# Nanobody mutations against a Desulfovibrio piger cation transporter domain

The nanobody covered a largely nonpolar surface formed by a helix and neighbouring strands and loops. The target was a cation transporter dimerization domain-containing protein from Desulfovibrio piger. All structures and outcomes here were computed, and binding was never measured.

Target sequence: IDPEERGDVQEEATPAQTAVAELAWKEVEQAVGREPLLCCAHGYHAYTLPVYGLCISFHCCVRHELSVEEAHQLTVRLEKKLRERLPLLGRILIHLEPPRTESAPLGK

Starting nanobody: QVQLVESGGGLVRTGGSLRLSCAASGSGLIFYAFKWYRQAPGLQREWIATIFGGLPPEYASSVEGRFTGSRENEETVYLYLNNLEPEDTAVYYCEVENIFTNESYWGQGTQVTVSS

Modelled complex:
Amino acid sequence: IDPEERGDVQEEATPAQTAVAELAWKEVEQAVGREPLLCCAHGYHAYTLPVYGLCISFHCCVRHELSVEEAHQLTVRLEKKLRERLPLLGRILIHLEPPRTESAPLGK
Amino acid sequence: QVQLVESGGGLVRTGGSLRLSCAASGSGLIFYAFKWYRQAPGLQREWIATIFGGLPPEYASSVEGRFTGSRENEETVYLYLNNLEPEDTAVYYCEVENIFTNESYWGQGTQVTVSS
Repeated sequence: IDPEERGDVQEEATPAQTAVAELAWKEVEQAVGREPLLCCAHGYHAYTLPVYGLCISFHCCVRHELSVEEAHQLTVRLEKKLRERLPLLGRILIHLEPPRTESAPLGK
Repeated sequence: QVQLVESGGGLVRTGGSLRLSCAASGSGLIFYAFKWYRQAPGLQREWIATIFGGLPPEYASSVEGRFTGSRENEETVYLYLNNLEPEDTAVYYCEVENIFTNESYWGQGTQVTVSS
């Protein structure tokens, strides 16, 4: 049997680990929801790295084009808010996506 | 950095009860499980209970049914010791262990002595 077909899978998360990962997802939703420049948090992924502990990644869309500086400052602000709520988070990977291509005109 | 203080130990007669407390201070306590251990003279430290968040506590078979763990808040857990017997005489220790990294911290222990 091929080990990769058996799912040479990471150890399953414990109930405790799952509960904290779920709290982290709620904090992401709150942080993104409070940002006027962002929407649509999605693509959550929580994983454990031996040195870093609980790591998370997620995607969210910007509502309109941002400069590189603006995007950087935005992600720094998001990460700071998340770490204030969950101080022992390891890596936080934030993937900013371009504005949605739907034709709805936006005031901002 | 987490600091722990156990309390509530003492001398009690066989059949008696005690409530032990473990008070933690530090940041990120939701990342930690609280665990209780005990060590009788000359014996190895024995795990007896694990308490995490809202999940049901887990117990060693040697104490299940007599000891009950509970969590008052993020910083404090209790261990209720009921129907105590002389064999329960030990120093009781609290440990907090980060559930992701296994980093842990220990208190200095609280003595429980059960007389006949």

Residues were numbered sequentially along each chain, without an antibody numbering scheme. Mutations always refer to the binder. Each mutant was built on and compared with the template, the best design up to that point.

## F100L

F100L was predicted to lower affinity. In CDR3, F100 had rested against target Q17, V20, T48, G53 and L54, bridging helix and strands. The mutant could not be placed reliably, perhaps because leucine lacks the broad, flat ring that spanned this patch.

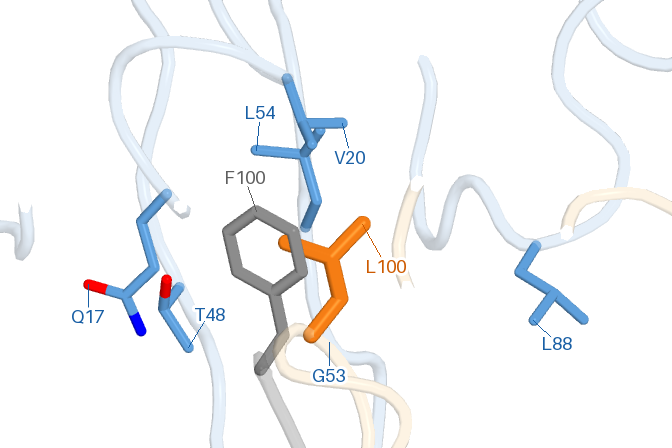
F100L laid onto the earlier pose, with the old side chain gray, the new one orange and target residues, including Q17, V20 and L54, blue. Throughout, dashed lines are the polar contacts of just the one model drawn; the text goes by what most predictions agree on, which may be fewer bonds.

## T101F

Against the template, T101F was expected to bind more weakly. CDR3 residue T101 had only grazed target P50 and G53, and the mutant's pose was uncertain. This edge of the site may not have suited a bulky ring.

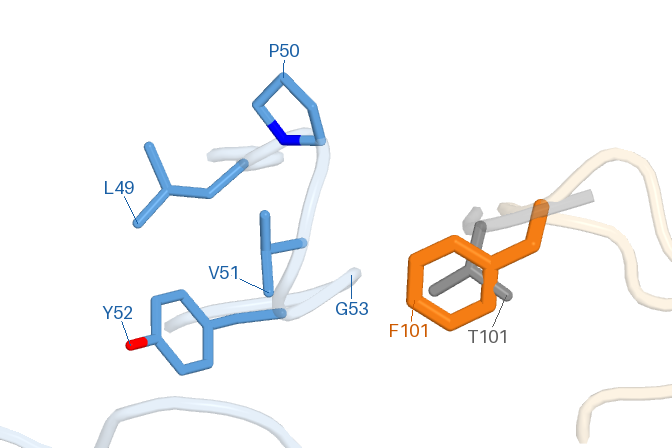
T101F near target P50, V51, Y52 and G53.

## G28R/F52L/L55F

With G28R/F52L/L55F, predicted binding declined. G28 in CDR1 had brushed target P87 and L88. In CDR2, F52 had lain against target A16 and V20, and L55 against P15 and A16. No dependable complex emerged, and the added charge could not be separated from the reshaped helix contacts as a cause.

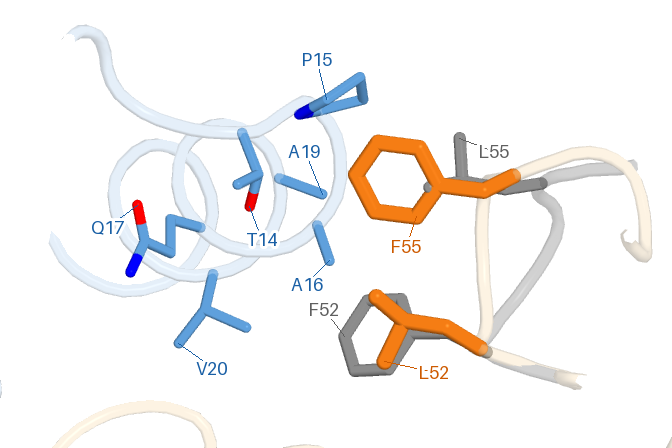
F52L and L55F laid onto the earlier pose, near target P15, A16 and V20.

## F31Y/Y32I/N98Y

F31Y/Y32I/N98Y was modelled as affinity-lowering, with no reliable pose. F31 in CDR1 had nestled among target V20, L54, L86, L88 and L89. Binder Y32 had leaned on target L88, which N98 in CDR3 only skimmed. Burying a hydroxyl in that greasy cluster may have been costly, although no mutation was isolated.

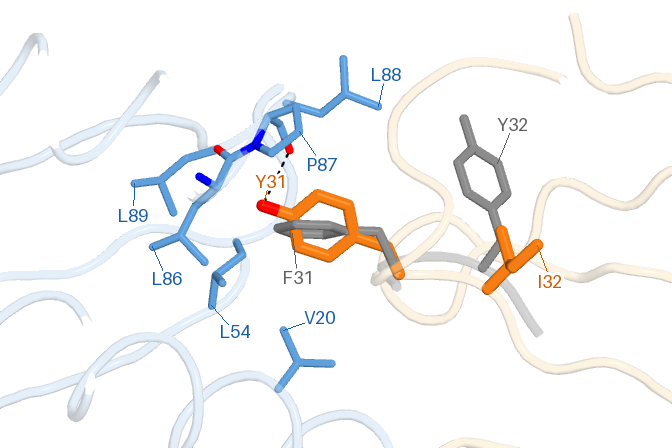
F31Y and Y32I near target V20, L54, L86 and L88.

## I30P

I30P was predicted to bind more weakly than the template. I30 in CDR1 had lightly touched target V20, L23 and L86. Proline shortens the nonpolar reach and restricts the backbone, either of which might explain why the mutant found no clear placement.

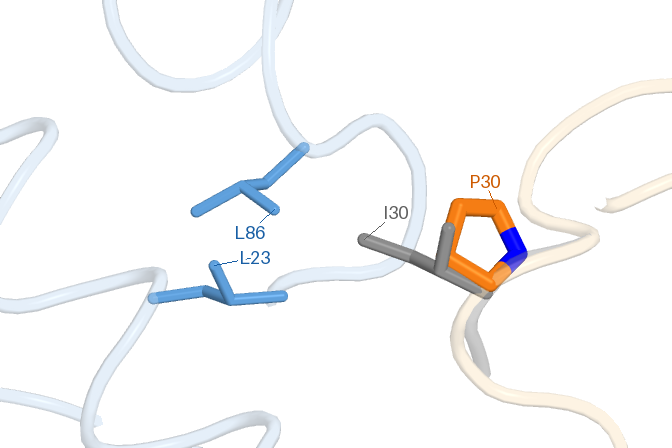
I30P laid onto the earlier pose, near target L23 and L86.

## G28N

The mutation G28N brought a decline in predicted binding and an uncertain pose. Glycine's faint contacts with target P87 and L88 did not explain this. CDR1 may have needed its flexibility or small size.

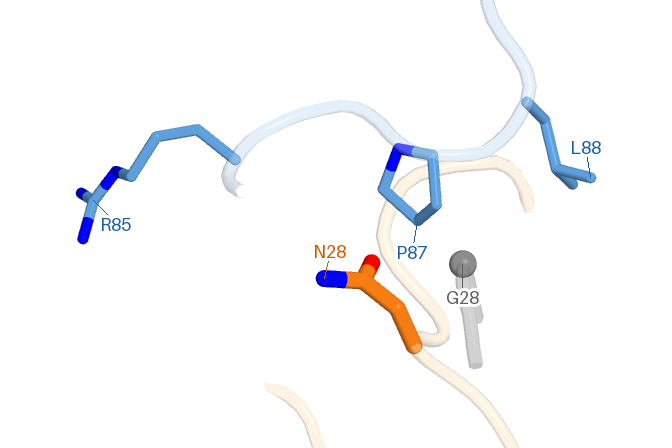
G28N near target R85, P87 and L88.

## F52Y/G53P/N102K

F52Y/G53P/N102K was predicted to enhance affinity greatly and became the template. Binder Y52 kept the contact with target A16 but gave up V20, which P53 now met where glycine had made no steady contact. Position 102 in CDR3 had no lasting contact before or after. Binder I30 also settled against target L23, and I99 against V20. Fuller nonpolar coverage of the helix plausibly helped, but no mutation could be credited alone.

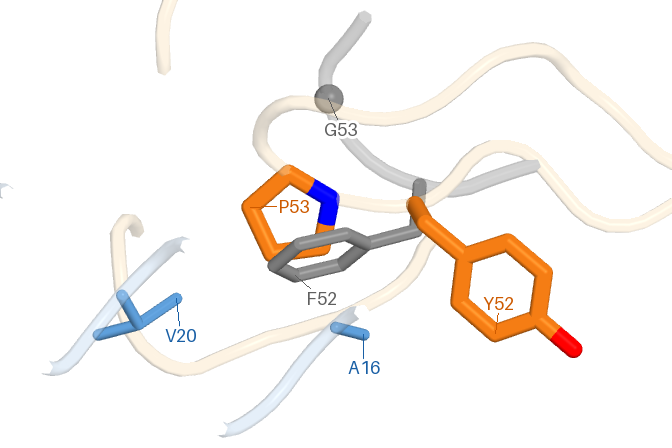
F52Y and G53P beside target A16 and V20.

## Y52R/I99F/T101N

Compared with the new template, Y52R/I99F/T101N was expected to bind far more weakly. Binder Y52 had covered target A16, and T101 had skirted target P50 to G53. I99 in CDR3 had contacted target A16, Q17 and V20, with a backbone hydrogen bond to Q17. The pose became unreliable, possibly through added charge or bulk against the helix.

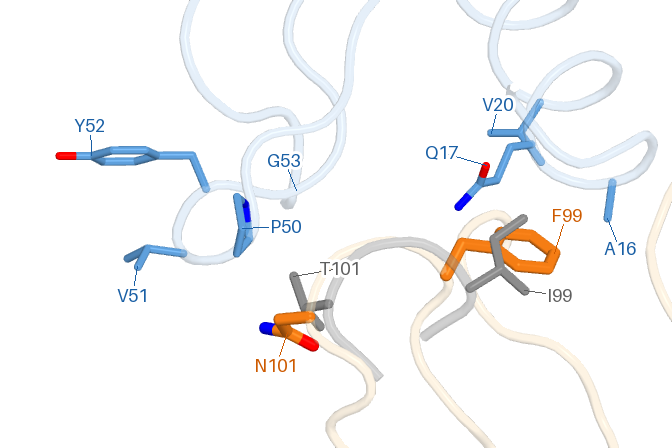
I99F and T101N laid onto the earlier pose, near target A16, Q17, V20 and P50 to G53.

## F100Y

After F100Y, modelled binding declined. Tyrosine retained target Q17, T48, G53 and L54 and hydrogen-bonded to the Q17 backbone, while binder L55 gained target A19. However, the ring lost target V20, suggesting that the new bond did not repay the lost packing and the cost of removing water from a hydroxyl.

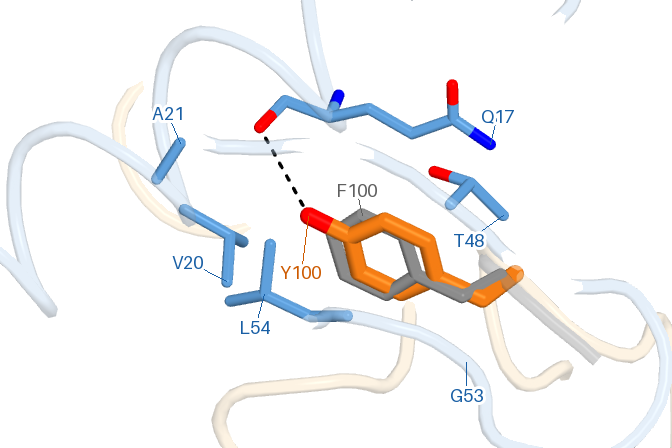
F100Y among target Q17, V20, T48, G53 and L54.

## S27F/I30F/N98L

S27F/I30F/N98L was predicted to lower affinity sharply. In CDR1, S27 had sat against target P87 and I30 against L23, while N98 had grazed L88. All the replacements were nonpolar, yet no trustworthy complex formed. Crowding was possible, though its source was unresolved.

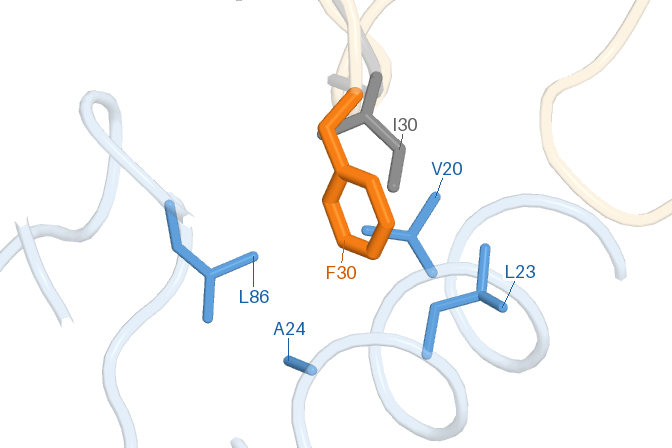
I30F near target V20, L23 and L86.

## L55F

On its own, L55F was expected to bind far more weakly than the template. Leucine had fitted against target P15 and A16 at the start of the helix. The mutant lacked a convincing pose, suggesting that a larger, rigid ring fitted these small residues poorly.

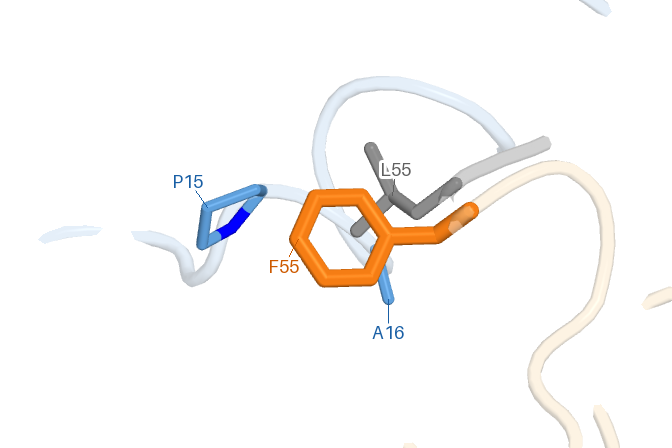
L55F beside target P15 and A16.

## G28F

The predicted result of G28F was a decline in binding. Phenylalanine pressed against target L88, whereas glycine had only brushed P87 and L88, so the contacts did not explain the loss. As with G28N, a side chain here may have strained CDR1.

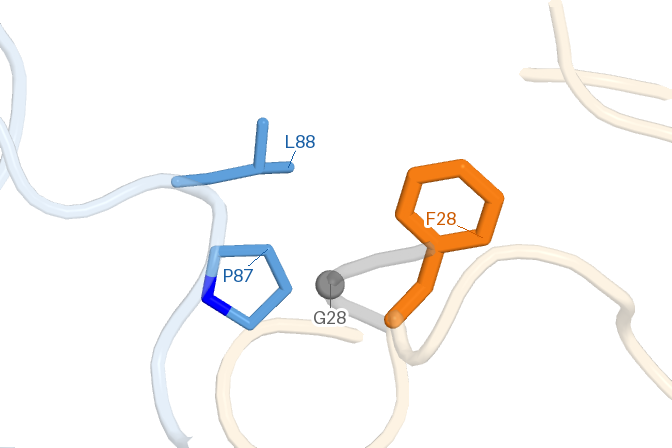
G28F beside target P87 and L88.

## F100V

F100V was modelled as strongly affinity-lowering, and its placement was uncertain. Valine was probably too short to bridge from target Q17 and V20 to T48, G53 and L54. As with leucine, nonpolar character alone seemed insufficient.

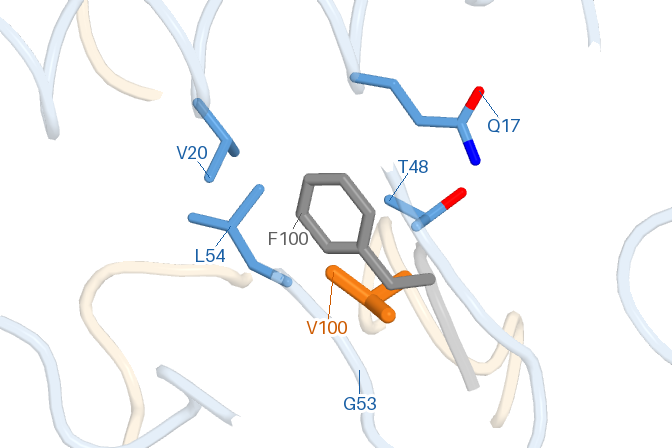
F100V near target Q17, V20, T48, G53 and L54.

## Y32F

Y32F was predicted to bind more tightly than the template and replaced it. Either ring in this CDR1 position rested on target L88, and binder I99 lost its contact with target V20. The contacts offered no clear reason for the gain, though dropping the hydroxyl may have suited the nonpolar surroundings.

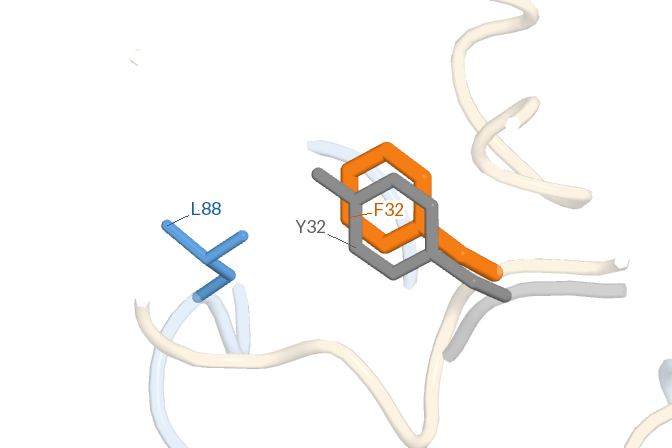
Y32F against target L88.

## G28T/F31Y/T101S

With G28T/F31Y/T101S, predicted binding fell steeply, leaving no credible pose. F31 had been seated among target V20, L54 and L86 to L89, while G28 and T101 had made only glancing contacts. Both F31Y mutants fared poorly, but each carried other mutations, and replacing G28 had already been unfavourable alone.

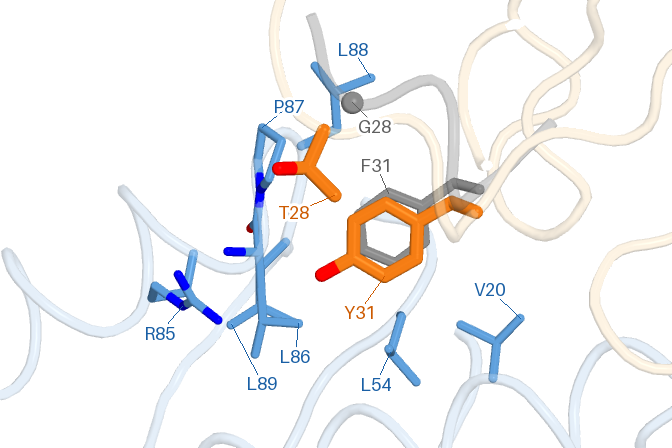
F31Y and G28T near target V20, L54 and L86 to L89.

## P53V

P53V was predicted to enhance affinity and was carried forward. Like proline, valine at this CDR2 position contacted target V20, and binder I30 additionally reached target L86. A branched side chain with a freer backbone may have let the binder settle more closely.

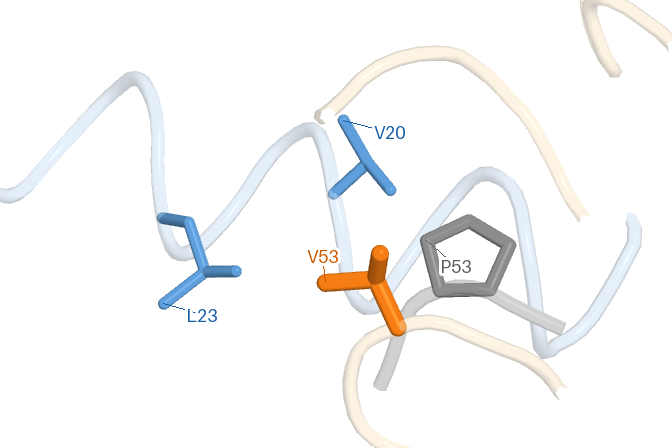
P53V near target V20 and L23.

## Y52V/L55Y/F100W

Relative to the template, Y52V/L55Y/F100W was expected to bind far more weakly and could not be positioned reliably. Binder Y52 and L55 had covered the start of the target helix, and F100 had bridged helix and strands. The size changes may have spoiled both fits, but their separate effects were unknown.

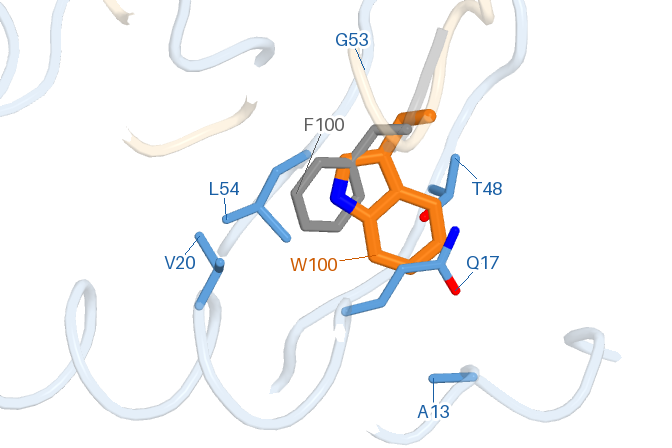
F100W laid onto the earlier pose, near target Q17, V20, T48 and L54.

## Final design

The best design carried Y32F/F52Y/G53V/N102K. It was predicted to bind far better than the starting nanobody, with a confidently modelled interface in which I99 again contacted target V20.

Final nanobody: QVQLVESGGGLVRTGGSLRLSCAASGSGLIFFAFKWYRQAPGLQREWIATIYVGLPPEYASSVEGRFTGSRENEETVYLYLNNLEPEDTAVYYCEVENIFTKESYWGQGTQVTVSS

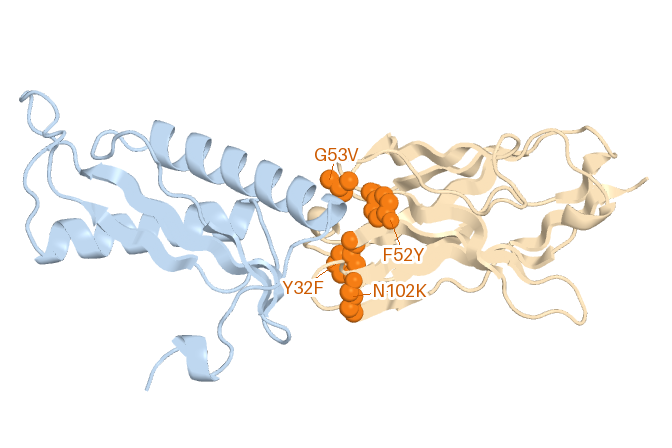
The final complex, with the target pale blue, the binder pale orange and side chains that differ from the start as orange spheres.

## What the target wanted

The predictions favoured closely fitted nonpolar side chains around target V20. Binder F31 sat between that residue, target L54 and the L86 to L89 loop, flanked by I30 on target L23 and L86, F32 on L88 and S27 on P87. Binder F100 bridged helix and strands, where phenylalanine outperformed leucine, valine and tyrosine.

Along the target helix, the predictions favoured binder valine over proline at 53 and leucine over phenylalanine at 55. Binder I99 supplied packing and a backbone hydrogen bond to target Q17, while Y52 covered target A16. Y52 and K102 arrived together with another mutation, so their own value remained unknown.

The changes to avoid, by these predictions, were replacing binder G28, putting proline at 30, adding a ring at 55 or 101, and shrinking F100. A ring hydroxyl was disfavoured at 32 and 100, and possibly at 31, even when, at 100, it formed a hydrogen bond.